Student: How does a binder hold on to a helical surface where aromatic and aliphatic side chains lie among charged ones? It has to cover the oily parts without leaving a charge buried and unpaired. The target is a bacterial HEPN domain-containing protein.

Its sequence is: MKNTDIFNYYGFGFDYALLKAVGLKGRLNSKGRELLGLFFEGVEELEIPVTSKVSEELWELFDTIPENDEVMAEDLVKKIEAEIAKIDPALDAELRLKEAFILTEKRFPLKSLTSEPKKLLGDNVFESLSDTSRKDFSFACIQVALNQPTASAFHLMRALEAEVKKLYFEFKKTNRMDKPMWGPMIRELRNKRSPKPSEKSLDSLDGIRVHFRNPTQHPDAFYSIDEAQDLLNQTITAINMIHREILSK

The starting design, a 64-residue minibinder, is: DSDEELDELLEEFKEQLEALLEAGNGAAAFSVIQEYMEIIEQKGFDADEFKDIVIDVHIDYRRR

Computed backbone of the complex, before any changes:
């Protein structure tokens, strides 16, 4: 899926409308090349392959336009205009068939959710995440932006569980469980001798386990976009908290 | 005379077009282009300089 600016479609539409409204008759070769150049830049930027294909003969004509300030040859202008007439219905049809999803406003900045998830976490926290947590957190943020709340919840819980494991291994150097599970990990951390995470931190992580992680694994679990955003807030808080516990150890 | 009238018209047009594009108002910019194109046609003026102004201002805006 390619991220692109909607403005590029507006700009292309304006460029194309001016090319047609002004026309090329009587224009200098340099001006004709500039207007047509904008068209081809737009076709490439918008990735419209049908229009690109239909425009191959127009491209050949464009390539023959001299790079000077003489008036465009009338026979060349006529050929260019004939090619534009062929392109026009193909462009209309291609754009009418394209579908787009427009991101709606969320409680978090869309740019952070889609491309800069580290801005949702504390300083250096994103870089400290395990590889799997970093990927899962990034996916969950994108899924909030894309209105995929149940998928987001799944990735959030997976990312946070991996960070709970990181916390467990930082504080439990011996007598580790062979296959640690969230609940037992919290119980062992609570019962160990110093150093150990604060009771406030352990209570918070256990609460997330009971209220969100366990229900999310139920086959009937579905999240609204509001619930997924609530969970994202709690996951951010929990990840930042785990980071602080590890640093202060 | 008609040359002076055209020059004044084109100067007014260019200033309006540039201001609208600087403000990011493409819809109003296009409306101004159409309005002045109609005036040029109604008065029987040669449209060549008008068209060159449209191209030059538009290209300058797009290449910024």
């Amino acid at each position: 899926m390619k991220n692109t600016d909607i403005f590029n479609y507006y700009g292309f539409g304006f460029d194309y409308a001016l090319l047609k409204a002004v026309g090329l008759k009587g224009r200098l070769n340099s001006k004709g090349r500039e207007l047509l150049g904008l068209f081809f830049e737009g076709v490439e930027e918008l990735e419209i392959p049908v229009t690109s294909k239909v425009s191959e003969e127009l491209w050949e004509l464009f390539d023959t336009i001299p790079e000077n300030d003489e008036v465009m040859a009338e026979d060349l202008v006529k050929k260019i205009e004939a090619e534009i007439a062929k392109i026009d219905p193909a462009l209309d049809a291609e754009l009418r068939l394209k579908e787009a999803f427009i991101l709606t406003e969320k409680r978090f900045p869309l740019k952070s959710l889609t491309s800069e998830p580290k801005k949702l976490l504390g300083d250096n926290v994103f870089e400290s995440l395990s590889d799997t947590s970093r990927k899962d957190f990034s996916f969950a943020c994108i899924q909030v932006a894309l209105n995929q709340p149940t998928a987001s919840a799944f990735h959030l819980m997976r990312a946070l569980e991996a960070e709970v494991k990181k916390l467990y291994f930082e504080f439990k150097k011996t007598n580790r469980m062979d296959k640690p599970m969230w609940g037992p990990m919290i119980r062992e951390l609570r019962n160990k001798r110093s150093p150990k995470p604060s009771e406030k931190s352990l209570d918070s992580l256990d609460g997330i386990r009971v209220h969100f992680r366990n229900p999310t694994q139920h086959p009937d679990a579905f999240y609204s976009i509001d619930e997924a955003q609530d969970l994202l807030n709690q996951t951010i808080t929990a990840i930042n908290m785990i980071h602080r516990e590890i640093l202060s150890k | 005379d008609s040359d002076e009238e055209l020059d004044e018209l084109l100067e007014e047009f260019k200033e309006q077009l540039e201001a609208l594009l600087e403000a990011g108002n493409g819809a109003a910019a296009f409306s101004v282009i159409q309005e002045y194109m109609e005036i040029i046609e109604q008065k029987g003026f040669d449209a060549d300089e008008f068209k060159d102004i449209v191209i030059d201002v538009h290209i300058d805006y797009r290449r910024r």

Tutor: We can compare each variant of the binder with the best design so far. All the structures and binding effects here are computed predictions, and none is measured.

Student: The first variant has D56E, I59V and R63Y in the binder's third helix. D56 and R63 form salt bridges with target K31 and E41, and I59 rests against target E34 and L38. Is it predicted to be a stronger binder or a weaker one?

Tutor: A weaker one, so the starting design stays. No reliable bound structure emerges, so contacts cannot tell us which change is responsible.

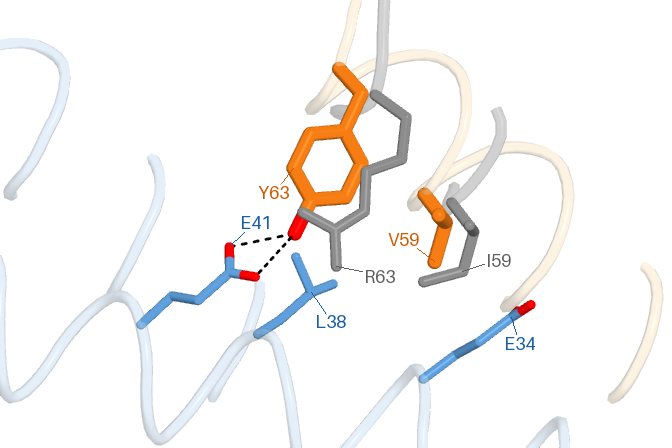
I59V and R63Y near target E34, L38 and E41, with old side chains in gray, new ones in orange and target residues in blue. The close-ups each come from a single predicted structure, whose polar contacts are dashed; the text goes by what most predictions agree on, which may be fewer bonds.

Student: Binder K51 lies against target V22 and R27, close to the arginine's like charge, while D52 forms a salt bridge with that arginine. With K51M and D52N, would the binder lose grip?

Tutor: Yes, its predicted grip loosens. Its placement is uncertain, though losing the salt bridge may cost more than removing the repulsion saves.

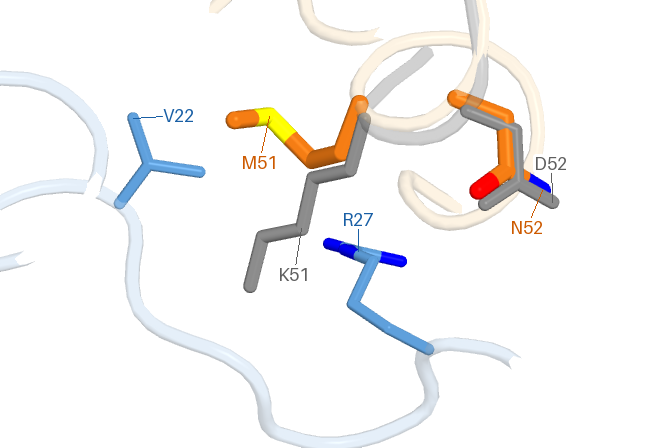
K51M and D52N beside target V22 and R27.

Student: Does K51Y alone, replacing that lysine beside target V22 and R27, do anything to binding?

Tutor: Yes, it weakens predicted binding. There is no dependable structure to inspect, but a bulky ring may fit less well than a flexible chain.

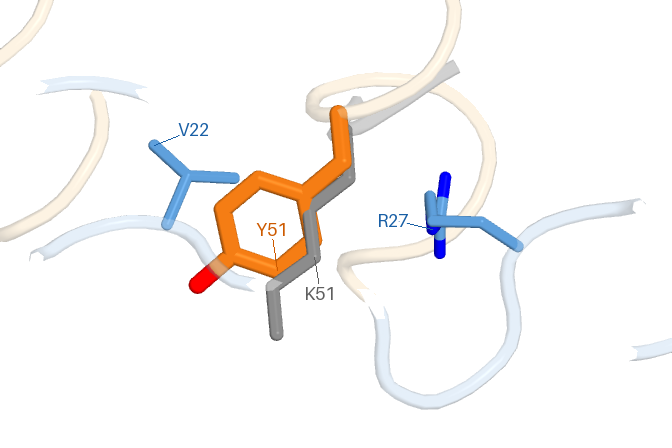
K51Y beside target V22 and R27.

Student: Binder G26 grazes target Y10 and F14, F30 contacts target F14, A17 and L18, and I59 meets target E34 and L38. Do G26L, F30W and I59L together damage binding?

Tutor: They don't; predicted binding improves, and all three are carried forward. L26 covers target F7, Y10 and F14, W30 meets target F14 and A17, and L59 touches target E34. Binder A29 also reaches target F14, and R63 switches its salt bridge from target E41 to E34. Burying more aromatic surface plausibly helps, although this variant cannot divide the credit.

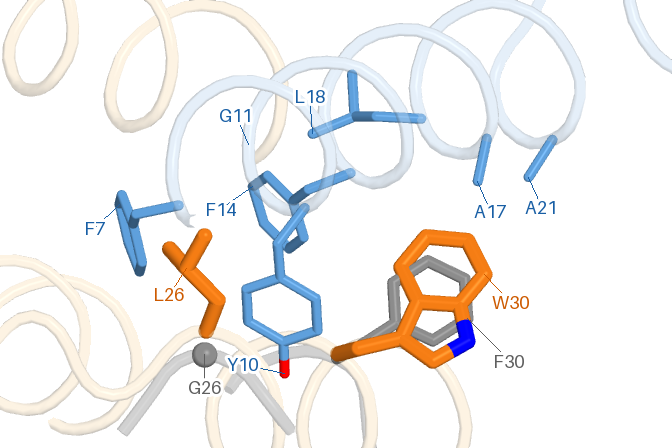
F30W and G26L among target F7, Y10, G11, F14, A17, L18 and A21.

Student: Next come K51H, V54A and R62H. K51 touches target V22, V54 sits on target L18 and V22, and R62 touches target L38 and pairs with target D15. Is this a stronger binder or a weaker one?

Tutor: A much weaker one, by prediction. H51 still touches target V22, but A54 has no steady contact, and H62 offers target D15 a hydrogen bond in place of a salt bridge. Lost packing and lost charge pairing could both contribute.

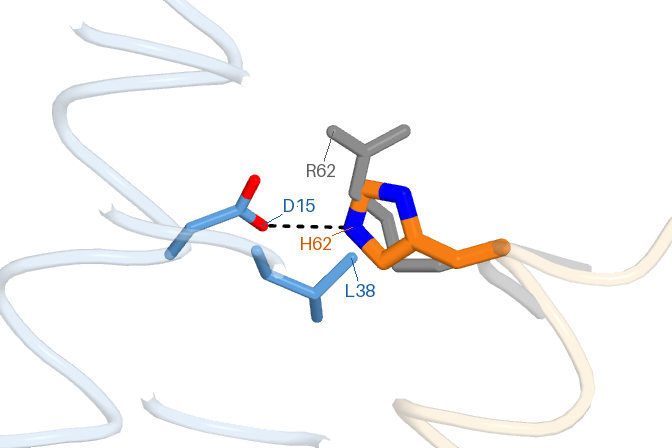
R62H beside target D15 and L38.

Student: Binder L17, in the first helix, has no steady target contact, while V54 sits on target L18 and V22. Would a variant with L17F and V54T lose grip?

Tutor: No, its modelled grip tightens, making it the best design so far. F17 reaches target F14, T54 keeps valine's contacts, and binder W30 gains target A21. The ring may help enclose target F14 while threonine preserves valine's branched shape, but neither change is tested alone.

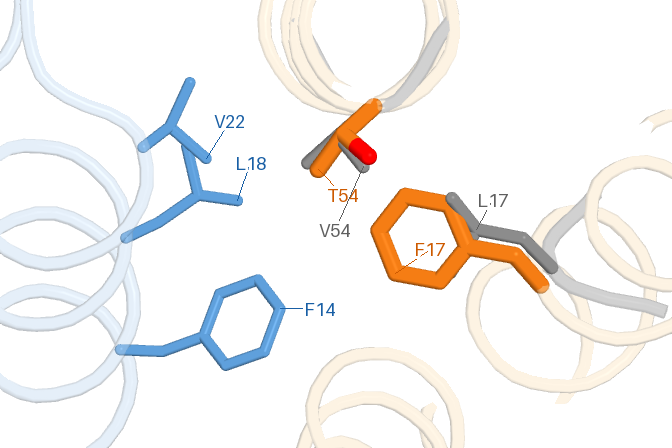
V54T and L17F with target F14, L18 and V22.

Student: Binder G24 lies in a loop and makes no lasting contact with the target. Does G24D do anything at all?

Tutor: Yes, it strengthens predicted binding and is kept. D24 only brushes target F7, which hardly explains the gain. Elsewhere, binder I33 meets target L18, and R62 touches target G11 and hydrogen-bonds to its backbone, so the effect may be indirect, perhaps through a less flexible loop.

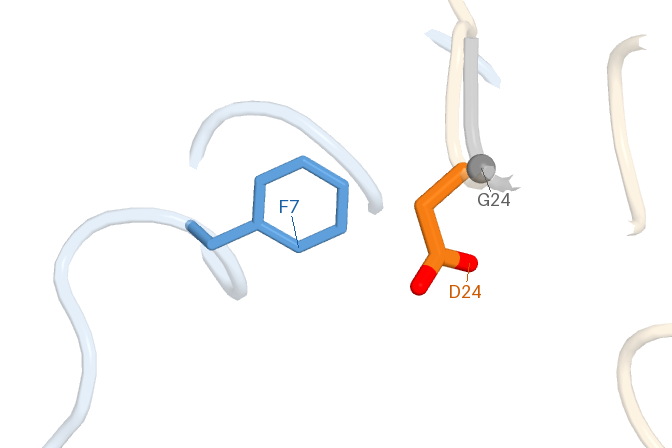
G24D near target F7.

Student: Binder W30 covers target F14, A17 and A21, and D52 pairs with target R27. H58 touches target F14 and L18 and hydrogen-bonds to target D15. Assess whether W30Q, D52K and H58V damage binding.

Tutor: They do; predicted binding suffers badly, and the binder finds no clear placement. Possible causes are the missing ring at 30, a positive charge facing target R27, and valine's inability to make the side-chain hydrogen bond.

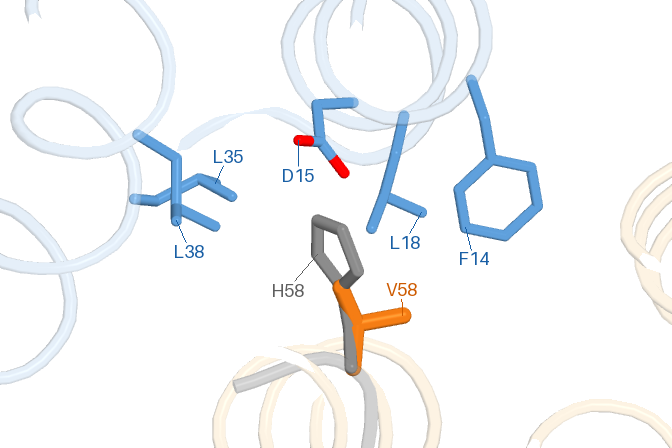
H58V among target F14, D15, L18, L35 and L38.

Student: Binder F17 touches target F14, while D52 and R63 pair with target R27 and E34. Which describes the variant with F17Y, D52H and R63V, stronger or weaker?

Tutor: Far weaker, in the prediction. Its contacts cannot be assigned with confidence, though removing charged partners for both target residues is a plausible cost.

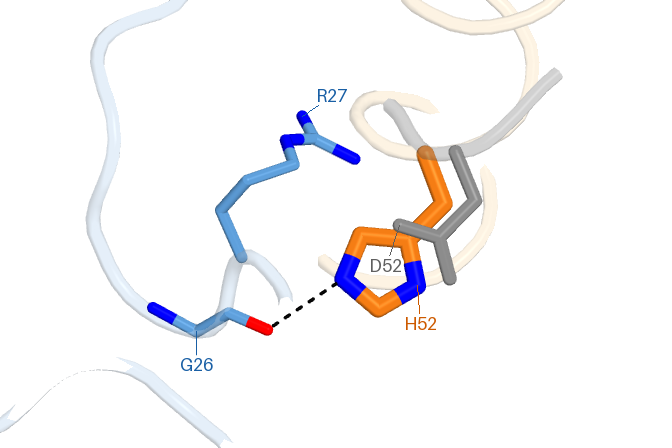
D52H near target G26 and R27.

Student: Binder L21 also touches target F14, and R63 has that bridge to target E34. Would L21Y with R63K loosen the grip?

Tutor: Yes, the computed grip loosens greatly. Both new residues keep those contacts, but binder F17 and A29 lose target F14, and I33 loses target L18. Tyrosine may crowd its neighbours away, although the lysine could share the blame.

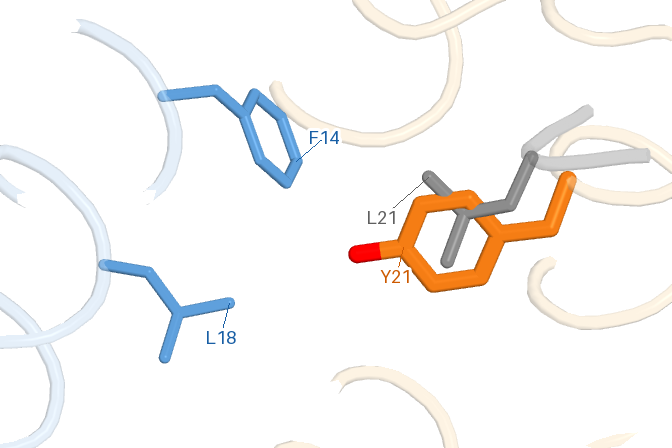
L21Y beside target F14 and L18.

Student: Binder L26 spans target F7, Y10 and F14. Does L26A make any difference?

Tutor: Yes, it sharply weakens predicted binding. Alanine still touches target Y10 and F14 but misses F7, and binder R62 loses its backbone hydrogen bond, among other shifts. This single change suggests that leucine's reach across the aromatic patch matters.

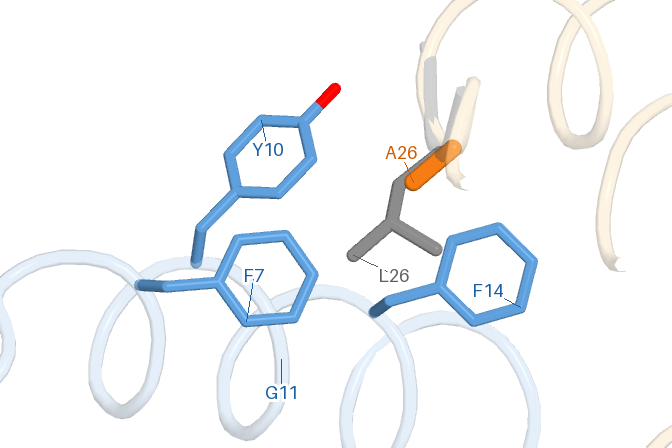
L26A among target F7, Y10, G11 and F14.

Student: K51E reverses the charge of the binder lysine lying against target V22 and R27. Does that damage binding?

Tutor: It does; predicted binding suffers. Yet E51 keeps target V22 and forms a salt bridge with target R27, so its contacts don't explain the result. Perhaps another acid sits poorly near binder D48 and D52, which already pair with that arginine.

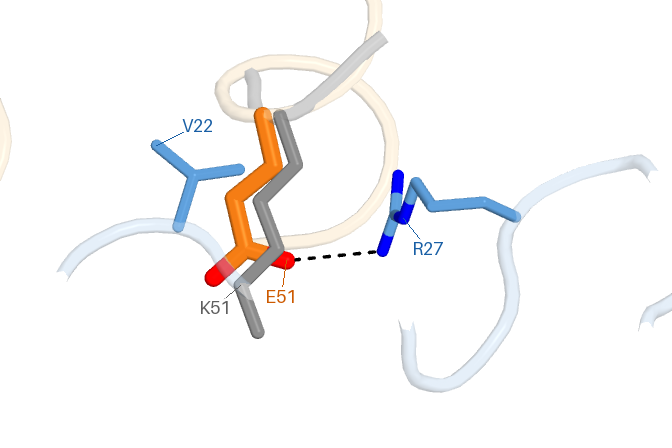
K51E beside target V22 and R27.

Student: Binder I55 nestles against target V22, R27 and L35. Is the I55Q variant stronger or weaker?

Tutor: Neither; it is expected to bind about equally, and isoleucine stays. Glutamine keeps those neighbours, adds target K31 and hydrogen-bonds to the backbone of target G23. Losses elsewhere, including binder T54's contact with target V22, may offset the gains.

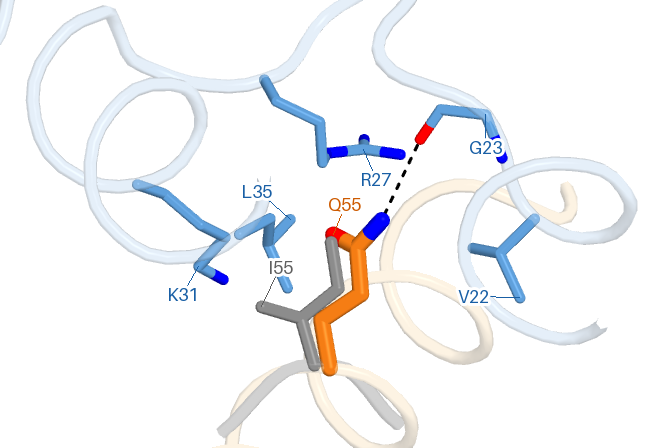
I55Q among target V22, G23, R27, K31 and L35.

Student: Binder D52 pairs with target R27. R62 pairs with target D15, hydrogen-bonds to target G11 and touches target L38. Would D52A and R62L cost the binder its grip?

Tutor: Its predicted grip becomes much looser. A52 scarcely reaches target R27, and L62 lies against target D15 and L38 without arginine's polar bonds. The lost salt bridges are likely causes, though their shares are unknown.

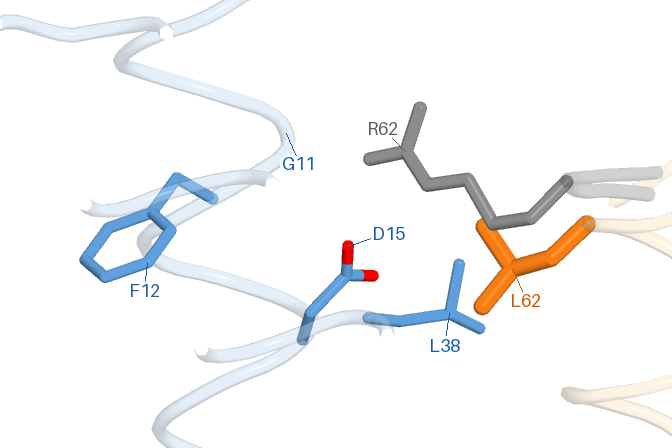
R62L among target G11, F12, D15 and L38.

Student: Back in the binder's loop, D24 just brushes target F7. Does D24E do anything?

Tutor: Not really, it is neutral in the prediction, so aspartate stays. Glutamate makes the same glancing contact, suggesting that the acid's length matters little.

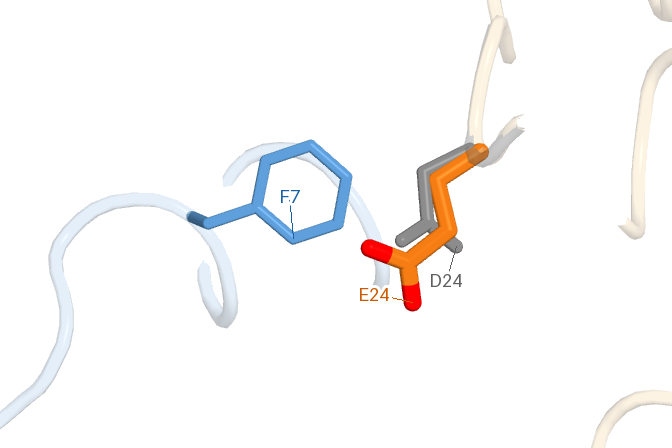
D24E near target F7.

Student: Binder A27 hydrogen-bonds through its backbone to target Y10, and R63 pairs with target E34. Assess whether A27V and R63E damage binding.

Tutor: They do; modelled binding declines. V27 only skims target Y10, and E63 puts a negative charge near target E34. The lost hydrogen bond, the repulsion or both could account for it.

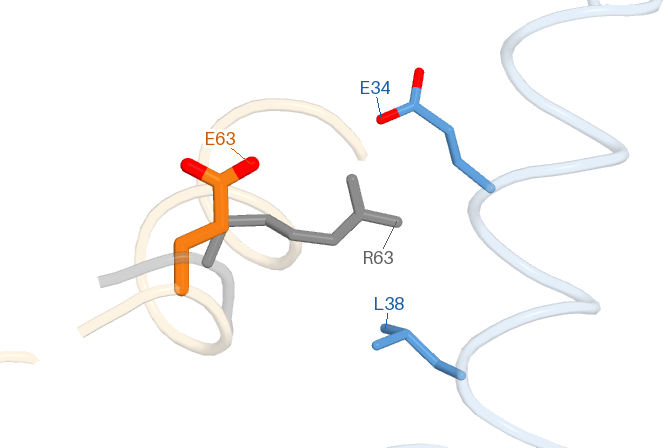
R63E near target E34 and L38.

Student: Binder F17 touches target F14, L26 covers target F7, Y10 and F14, and D48 pairs with target R27. Do F17A, L26Y and D48W make a stronger binder or a weaker one?

Tutor: A far weaker one is predicted, with no trustworthy bound arrangement. Removing a ring, enlarging position 26 and giving up a salt bridge might each contribute.

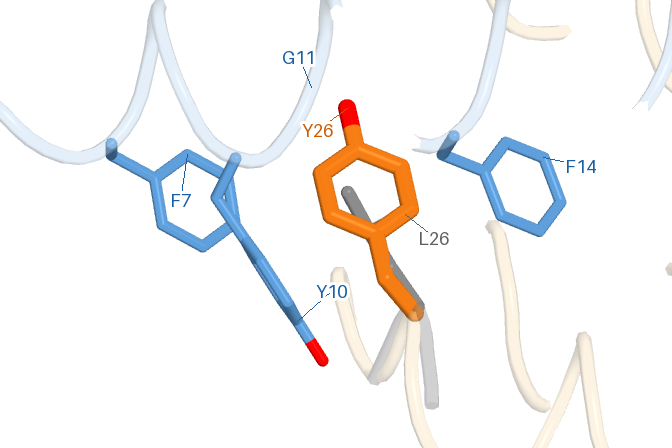
L26Y among target F7, Y10, G11 and F14.

Student: Binder H58 contacts target F14, D15 and L18, with a hydrogen bond to the aspartate. Would the H58N variant lose grip?

Tutor: No, its expected grip stays about the same, and histidine is retained. Asparagine loses target F14 but keeps target L18 and the hydrogen bond, so the ring seems dispensable.

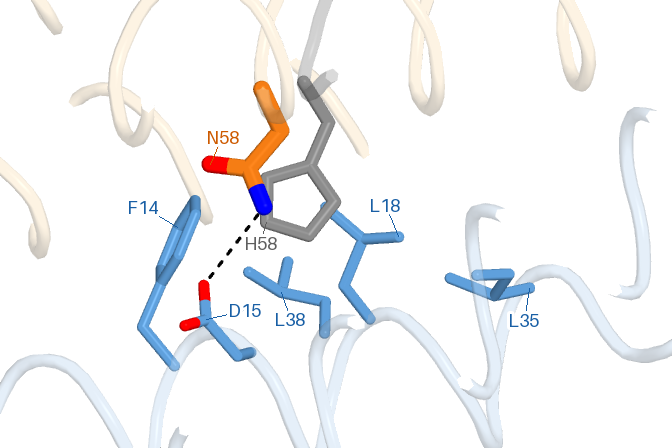
H58N among target F14, D15, L18, L35 and L38.

Student: Which design comes out best overall?

Tutor: The one carrying L17F, G24D, G26L, F30W, V54T and I59L. It is predicted to bind far better than the start, with a confidently modelled interface.

Its sequence is: DSDEELDELLEEFKEQFEALLEADNLAAAWSVIQEYMEIIEQKGFDADEFKDITIDVHLDYRRR

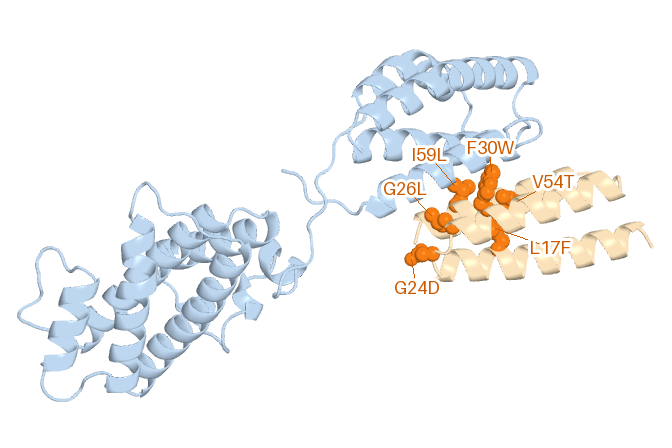
The whole final complex, with the target in pale blue, the binder in pale orange and side chains that differ from the start as orange spheres.

Student: So what does this target want from a binder?

Tutor: The predictions favor fitted hydrophobic cover around target F14, supplied by binder F17, L21, L26, A29 and W30. The clearest case is leucine at 26, long enough to reach target F7. In the nearby loop, they favor an acid at 24 over glycine.

Along the third helix, they favor keeping D48 and D52 opposite target R27, D56 opposite target K31, R62 opposite target D15 and R63 opposite target E34, although that evidence comes from combined changes. Polar residues are tolerated where they preserve packing or a hydrogen bond, as with threonine at 54, glutamine at 55 and asparagine at 58.

They argue against shrinking L26 and, less directly, against enlarging L21, cutting 54 to alanine or stripping out salt bridges. Lysine at 51 also fares better than every variant replacing it, so a nearby like charge is not reason enough to change a residue.